A valine at the end of a helix is the most distinctive residue of this site, offering both its side chain and its backbone to the starting antibody Fv. It belongs to the target, a CARD domain-containing protein from Saganbacteria.

Target sequence: MADNDAIIKLQEDIKRFLEVYQVLSPEGKAQFEAQMAGAIKDRDEKTKKLYQALLQAAKDGREIEEAIEEMKKASSS

Starting Fv: VH: QVQLQQSGPELVKPGVSVKISCKASGYTFTRYKMYWVKQRPGQGLEWIGWINPRKGSTKYNEKFKGKATLTADTSSSTASMQLSSLTSEDSAVYFCARNTSFGFLYWGQGTSVTVSS VL: DIVLTQSPASLAVSLGQRATISCRASESLYFLGFDYLNWYQQKPGQPPKLLIYRASTLQSGIPARFSGSGSRTDFTLTINPVEADDVATYYCQQLLYIPFTFGSGTKLEIK

Co-folded model of the target and the binder:
């Protein structure tokens, strides 16, 4: 897989994450956060940090484009 | 106790605009987005967009950009949708809806818009 | 846009029998542990009524004779046993990809 394909996949995951989070009621957001924490607990530290940063961006109400730029920076380190 | 009360039916001529209101009660209006859905007779359901009443921010289905304008008035707990430059294709029942968890549990009763010459 | 293809378009079943309605998504609706597929019932002159969310979770207040199954692209609503009150049109809906989309509907009748 080329690095461009991985970057495109990450951008789509970020977009999907933020869009899903915005659909959810406050109660649904709590359920989503609990599910995500369980789903990522055994993943590598880079992946955990990425999703934690995504969750914080979603809670802060950041725009999708702004969040994508921040996640690109995080994923490149 | 959650109720979404929509404005009454509209019979209008082509080319005008109409504004449909959705008054919310029984919950904290600013904590939940308001969604709008179109249903033409004998056809399915189309999502139009949502509005965040606290921020006033919106998201539209691209098909409805330029057609629909979503607003919210937090002082009256009322979301509104304006439909512009009406044509016969805009004749439909329009719903407001509020999500819960992962779906749309609460719906307004629907507002029928009929565009005729 | 995600296309949700429902089948059949209409269905006639006898009281007490099983009704099965299919919804197929043009892309996977699975993301981070959930399938973002909902089912609604709609009777004439009424708004849609939420039956099932996240593919298989029964909404509070909905009878247990409604159930949802499937994952990713293939989903099923099952009504067993069918009762007279179930005459309606049924829609699937996805909430993962903007624009959010609905299936074309399945009309259930009693024969």
């Amino acid at each position: 897989m080329a690095d461009n394909d991985a970057i495109i996949k990450l951008q789509e995951d970020i977009k999907r994450f933020l869009e899903v989070y915005q659909v959810l009621s406050p109660e649904g957001k709590a359920q989503f956060e609990a599910q995500m924490a369980g789903a990522i607990k055994d993943r590598d530290e880079k992946t955990k940090k990425l999703y934690q940063a995504l969750l914080q961006a979603a809670k802060d109400g950041r725009e999708i484009e702004e969040a994508i730029e921040e996640m690109k920076k995080a994923s490149s380190s | 106790q959650v109720q979404l009360q929509q404005s009454g039916p509209e019979l209008v001529k082509p080319g005008v605009s109409v504004k449909i209101s959705c008054k919310a009660s029984g919950y904290t209006f600013t904590r939940y987005k308001m969604y709008w859905v179109k249903q033409r007779p004998g056809q399915g359901l189309e999502w139009i967009g949502w509005i965040n009443p606290r921020k006033g921010s919106t998201k539209y289905n691209e098909k409805f950009k330029g057609k629909a304008t979503l607003t919210a008035d937090t002082s009256s707990s009322t979301a509104s949708m304006q439909l512009s430059s009406l044509t016969s294709e805009d004749s439909a029942v329009y719903f407001c809806a509020r999500n819960t968890s992962f779906g749309f549990l609460y719906w307004g009763q629907g507002t029928s818009v009929t565009v005729s010459s | 846009d995600i296309v949700l293809t429902q089948s059949p378009a209409s269905l006639a079943v006898s009281l007490g029998q099983r009704a099965t309605i299919s919804c197929r998504a043009s892309e996977s609706l699975y993301f981070l542990g959930f399938d973002y597929l909902n089912w609604y019932q709609q009777k004439p002159g009424q708004p849609p009524k939420l039956l099932i969310y996240r593919a298989s979770t029964l909404q509070s207040g909905i009878p247990a004779r409604f159930s949802g199954s499937g994952s990713r692209t293939d989903f099923t609503l099952t009504i067993n046993p069918v009762e007279a009150d179930d005459v309606a049109t049924y829609y699937c809906q996805q909430l993962l990809y903007i624009p959010f989309t609905f299936g074309s509907g399945t009309k259930l009748e009693i024969k």

Every structure and every effect on binding described here is predicted by computation, not measured. Residues are numbered sequentially along each chain.

The valine, target Val23, accepts backbone hydrogen bonds from heavy-chain Tyr35 and Asn99 and rests against light-chain Phe100. Each round modifies the current lead, the best design so far, and its swaps are discarded unless stated otherwise.

Round 1 swaps heavy-chain Thr100 to Trp, heavy-chain Ser101 to Asp and light-chain Leu32 to Ala. Thr100 grazes target Ser25, Ser101 hydrogen-bonds to target Ser25 and Gln31, and Leu32 lies against target Phe17, Phe32 and Tyr51. The variant is a better predicted binder and becomes the current lead. Trp100 rests on target Glu27, Asp101 bonds through its backbone to Ser25, and Ala32 retains only Phe32. Hydrogen bonds to Gln31 disappear, including that from light-chain Arg54. A closer fit around Ser25 and Glu27 may outweigh these losses, though this round isolates no single swap.

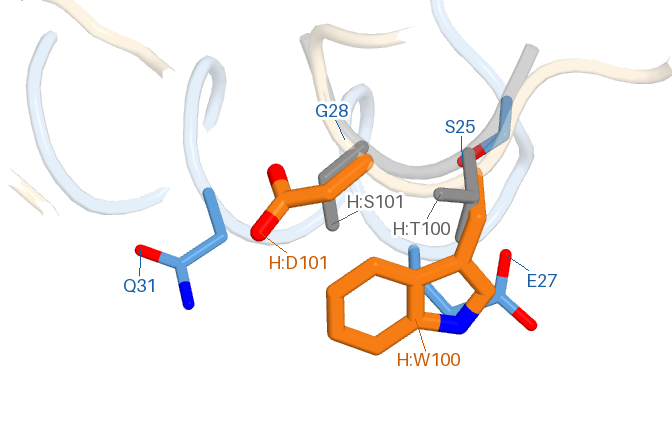
Heavy-chain Thr100 to Trp and Ser101 to Asp, with old side chains gray, new ones orange, and target Ser25, Glu27, Gly28 and Gln31 blue. Only one of the repeated predictions is pictured each time, with dashes for its possible hydrogen bonds; some don't hold up in repeat predictions, and the text doesn't count them.

Round 2 changes heavy-chain Trp50, which only brushes target Gln22, to Tyr. The modelled interface deteriorates sharply, and the Fv cannot be placed reliably. So faint a contact does not explain this; the larger ring may support neighbouring binder residues.

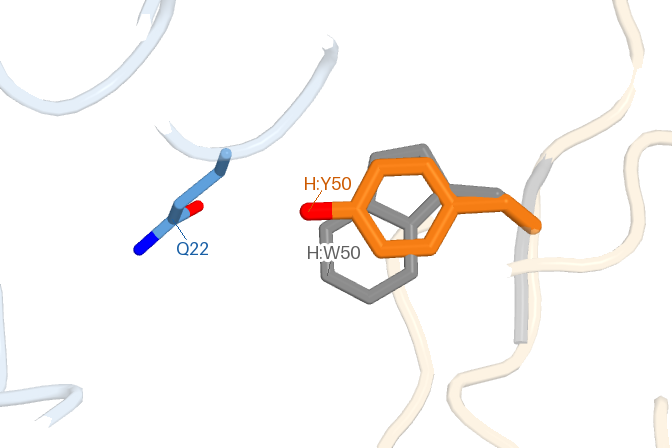
Heavy-chain Trp50 to Tyr, overlaid on the earlier pose, with target Gln22.

Round 3 swaps light-chain Ile98, which leans on target Glu19, to Val. The change is predicted to be roughly neutral and is not kept. Valine makes no lasting target contact, while heavy-chain Lys33 gains contact with target Gln22. The Glu19 contact seems minor or easily offset.

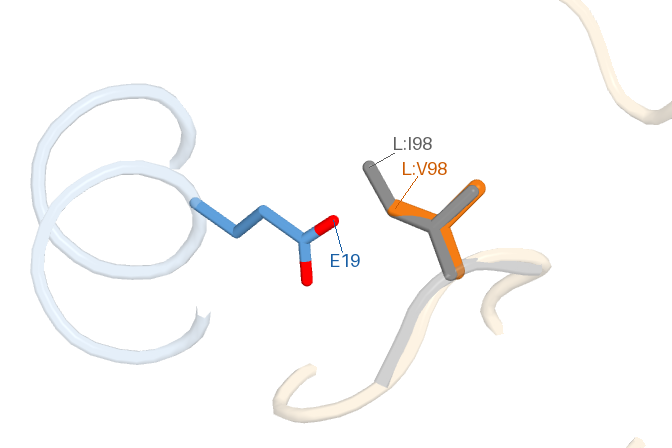
Light-chain Ile98 to Val, with target Glu19.

In round 4, light-chain Leu96, lying against target Arg16, becomes Glu. This variant comes out behind in the prediction. The glutamate forms a salt bridge with Arg16 and touches target Val20, but heavy-chain Phe102 loses target Gly28 and light-chain Phe34 loses target Gln31. The ion pair may not repay the cost of partly burying a charge.

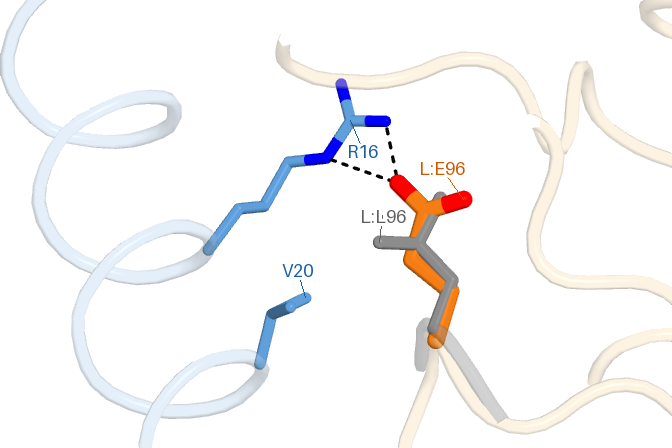
Light-chain Leu96 to Glu, with target Arg16 and Val20.

Round 5 swaps heavy-chain Trp100, which rests on target Glu27, to Arg. The result is a far poorer predicted binder. Despite its complementary charge, arginine only skims Glu27 and target Ser25, suggesting that a broad ring serves this position better than a flexible cation.

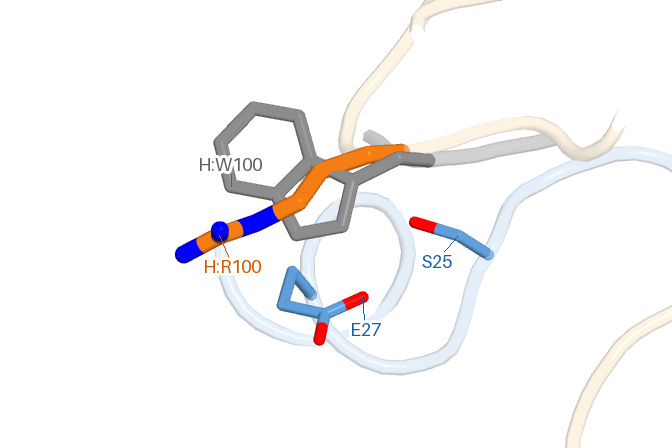
Heavy-chain Trp100 to Arg, with target Ser25 and Glu27.

Round 6 combines heavy-chain Trp100 to Arg, heavy-chain Asp101 to His and light-chain Tyr36 to Val. The old residues contact target Glu27, Ser25 and Val20, respectively. The combination is predicted to be strongly deleterious, and no dependable binding geometry emerges. The arginine could suffice to explain this, leaving the other swaps' effects unknown.

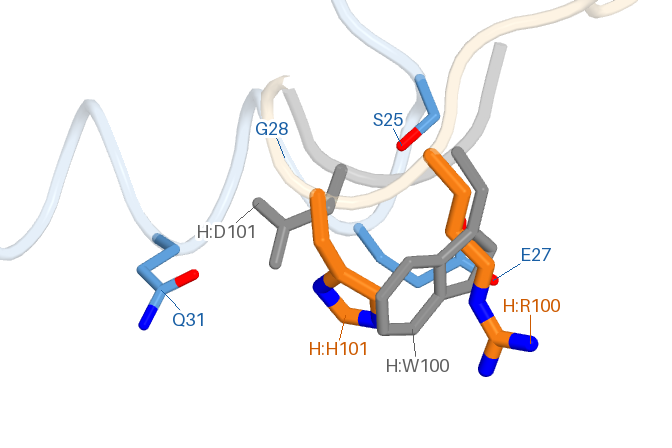
Heavy-chain Trp100 to Arg and Asp101 to His, with target Ser25, Glu27, Gly28 and Gln31.

Round 7 swaps heavy-chain Asn99 to Arg, light-chain Ala32 to Glu and light-chain Tyr36 to Gly. Asn99 bonds to the target Val23 backbone, Ala32 touches target Phe32, and Tyr36 covers target Val20. The variant falls far behind in the prediction, with its placement uncertain. A lost hydrogen bond, a charge beside a nonpolar patch or a missing ring could each contribute.

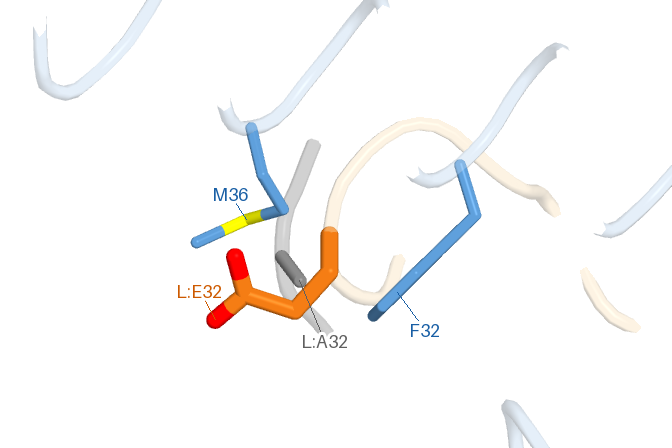
Light-chain Ala32 to Glu, with target Phe32 and Met36.

Round 8 takes light-chain Phe31, seated against target Arg16 and Phe17, to Gln. The modelled interface deteriorates severely, leaving no trustworthy pose. A polar amide probably cannot replace an aromatic face against the arginine's long side chain and the neighbouring ring.

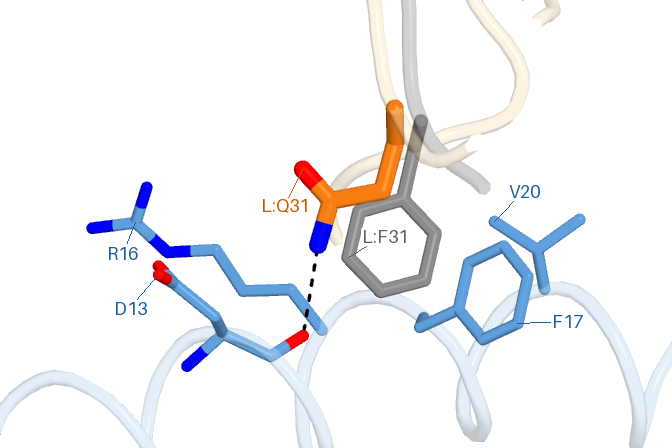
Light-chain Phe31 to Gln, with target Asp13, Arg16, Phe17 and Val20.

Round 9 returns heavy-chain Asp101, whose backbone bonds to target Ser25, to Ser. This yields a much poorer predicted binder with no settled position on the target. Aspartate therefore matters in the current lead, although its backbone contacts do not show why. Its side chain may help shape the loop.

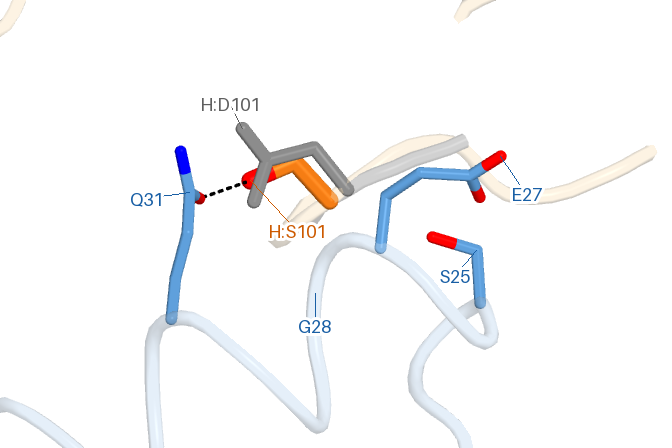
Heavy-chain Asp101 to Ser, with target Ser25, Glu27, Gly28 and Gln31.

Round 10 swaps heavy-chain Trp100, the partner of target Glu27, to Ala. The change is predicted to be highly deleterious, and the complex cannot be modelled with confidence. Together with the arginine result, this suggests that the large, flat indole is what suits the position.

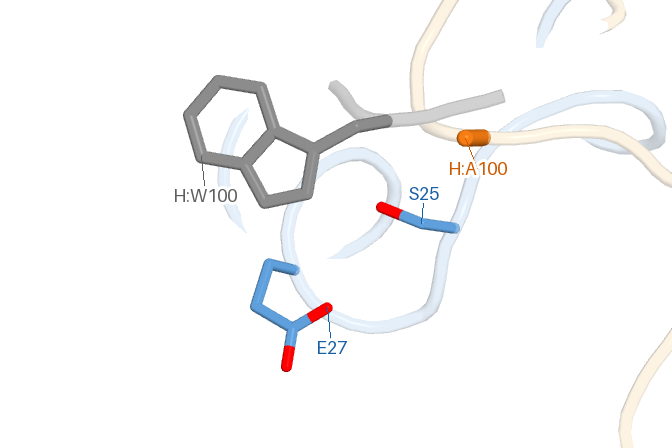
Heavy-chain Trp100 to Ala, with target Ser25 and Glu27.

Round 11 joins heavy-chain Trp100 to Ala with light-chain Phe34 to Asn and Leu96 to Tyr. On the target, Trp100 contacts Glu27, Phe34 spans Gln31, Phe32 and Gln35, and Leu96 meets Arg16. In the prediction the variant comes out far behind, without a reliable pose. Losing the tryptophan may be enough, so the light-chain swaps cannot be judged.

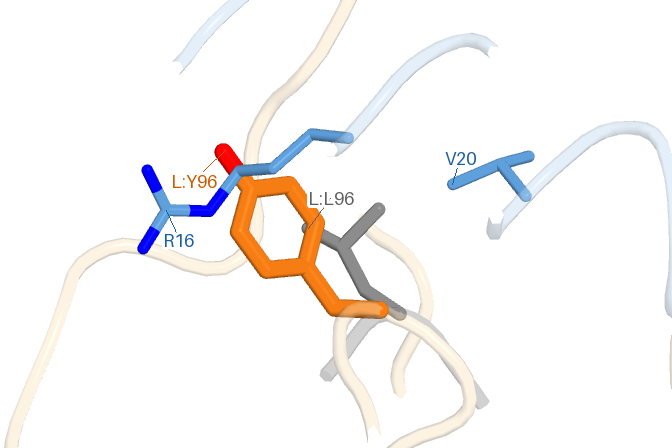
Light-chain Leu96 to Tyr, with target Arg16 and Val20.

Round 12 swaps heavy-chain Tyr32 to Gln, light-chain Gly33 to Glu and light-chain Leu96 to Phe. Tyr32 lies along target Ser25 through Glu27 and hydrogen-bonds to the glutamate, Gly33 grazes target Gln35, and Leu96 touches target Arg16. A far poorer predicted binder results, its orientation unresolved. Removing the tyrosine is a plausible cause, but the effects cannot be separated.

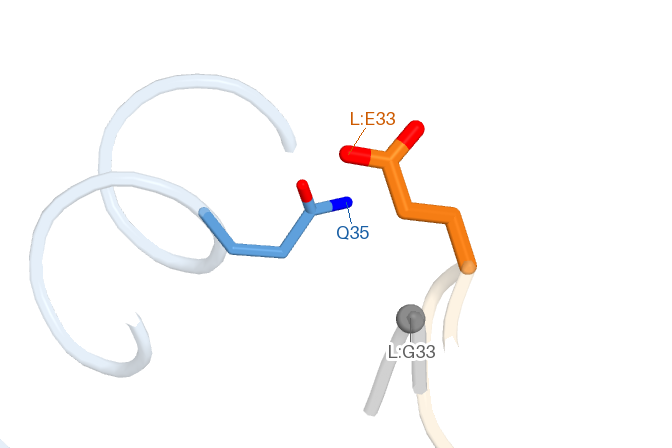
Light-chain Gly33 to Glu, overlaid on the earlier pose, with target Gln35.

Round 13 changes light-chain Gly33, in faint contact with target Gln35, to Met. The swap is predicted to be deleterious. Methionine reaches target Met36 and Ala39, but packing elsewhere is lost at target Val23, Gly28 and Gln31. The added bulk at the edge may shift the Fv away from more central contacts.

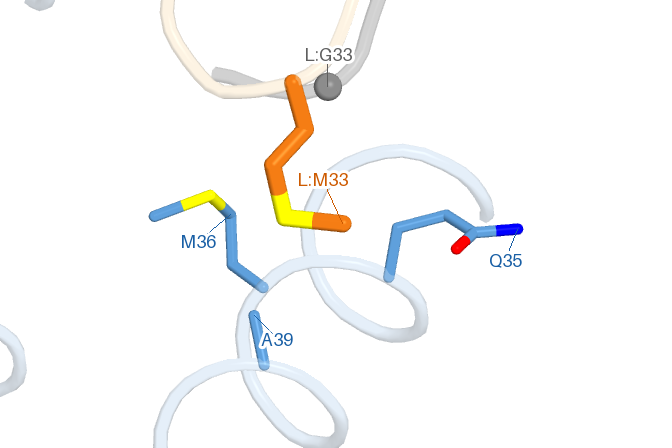
Light-chain Gly33 to Met, with target Gln35, Met36 and Ala39.

In round 14, light-chain Tyr97, which lies on target Arg16, becomes Pro. The modelled interface deteriorates greatly, and no convincing arrangement remains. Proline removes the aromatic ring and restricts the backbone, either of which could be responsible.

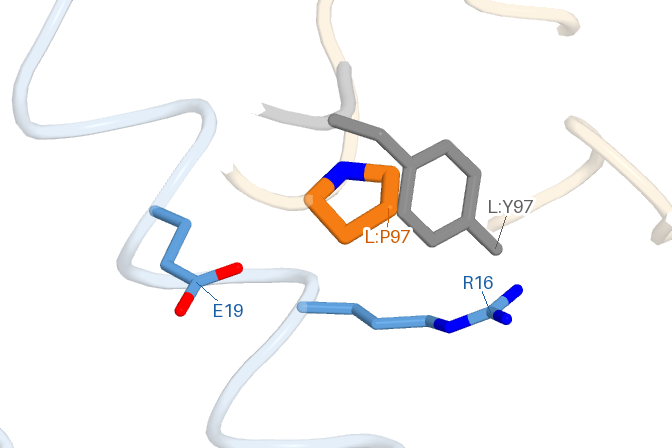
Light-chain Tyr97 to Pro, with target Arg16 and Glu19.

Round 15 swaps light-chain Leu95, which just reaches target Val23, to Ile. The variant comes out far ahead in the prediction and becomes the current lead. Isoleucine only brushes target Val23 and Leu24, light-chain Arg54 gains contact with target Gln31, and heavy-chain Tyr35 loses its packing against Val23. These small shifts do not explain so large a gain; branching nearer the backbone may steady the loop.

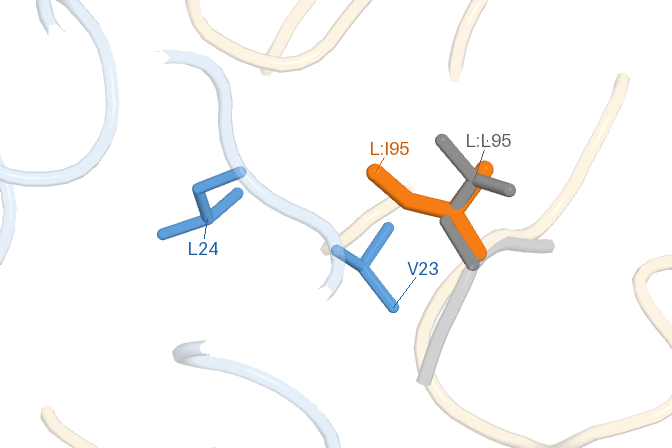
Light-chain Leu95 to Ile, with target Val23 and Leu24.

Round 16 changes light-chain Phe100, which sits against target Val23, to Leu. The modelled interface improves, and the swap is kept. Leucine preserves the contact, light-chain Ile95 settles against Val23, and heavy-chain Trp50 meets target Gln22 and Val23, while light-chain Arg54 leaves target Gln31. The smaller side chain probably lets its neighbours close around the valine.

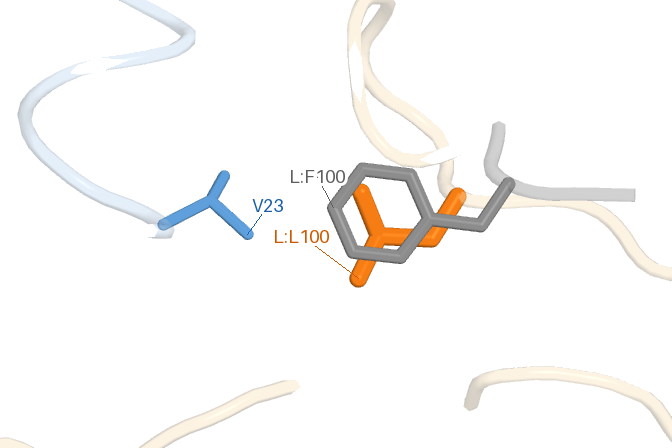
Light-chain Phe100 to Leu, with target Val23.

The best design overall carries heavy-chain Thr100 to Trp and Ser101 to Asp, with light-chain Leu32 to Ala, Leu95 to Ile and Phe100 to Leu. It is a far better predicted binder than the starting Fv, and its interface is modelled with confidence.

Final Fv: VH: QVQLQQSGPELVKPGVSVKISCKASGYTFTRYKMYWVKQRPGQGLEWIGWINPRKGSTKYNEKFKGKATLTADTSSSTASMQLSSLTSEDSAVYFCARNWDFGFLYWGQGTSVTVSS VL: DIVLTQSPASLAVSLGQRATISCRASESLYFAGFDYLNWYQQKPGQPPKLLIYRASTLQSGIPARFSGSGSRTDFTLTINPVEADDVATYYCQQILYIPLTFGSGTKLEIK

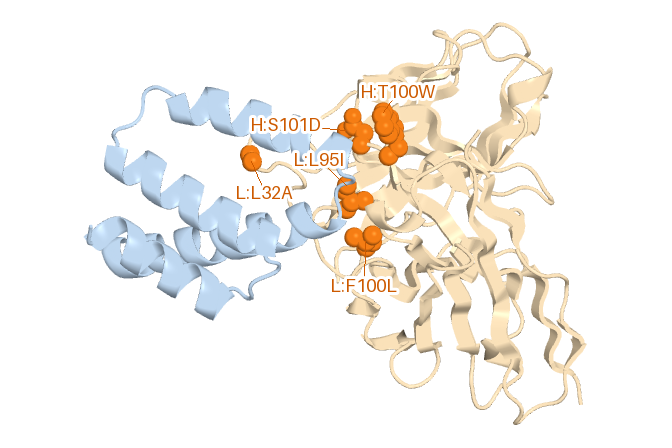
The final complex, with the target pale blue, the binder pale orange and side chains that differ from the start as orange spheres.

The predictions favor a snug nonpolar enclosure for target Val23, built from light-chain Ile95 and Leu100 and heavy-chain Trp50, with heavy-chain Tyr35 and Asn99 donating hydrogen bonds to its backbone. Along target Ser25 through Glu27, they favor tryptophan at heavy-chain position 100 and aspartate at 101, alongside heavy-chain Tyr32. Target Arg16 is best met by aromatic and aliphatic side chains, as in light-chain Phe31, Leu96 and Tyr97, while light-chain position 98 accepts either Ile or Val.

They disfavor trading nonpolar contacts for charges opposite target Arg16 or Glu27, shrinking either heavy-chain tryptophan at the interface, and placing glutamine at light-chain position 31, methionine at 33 or proline at 97. A faint contact is no sign that a position is unimportant, since swaps at such positions produce large predicted effects in both directions.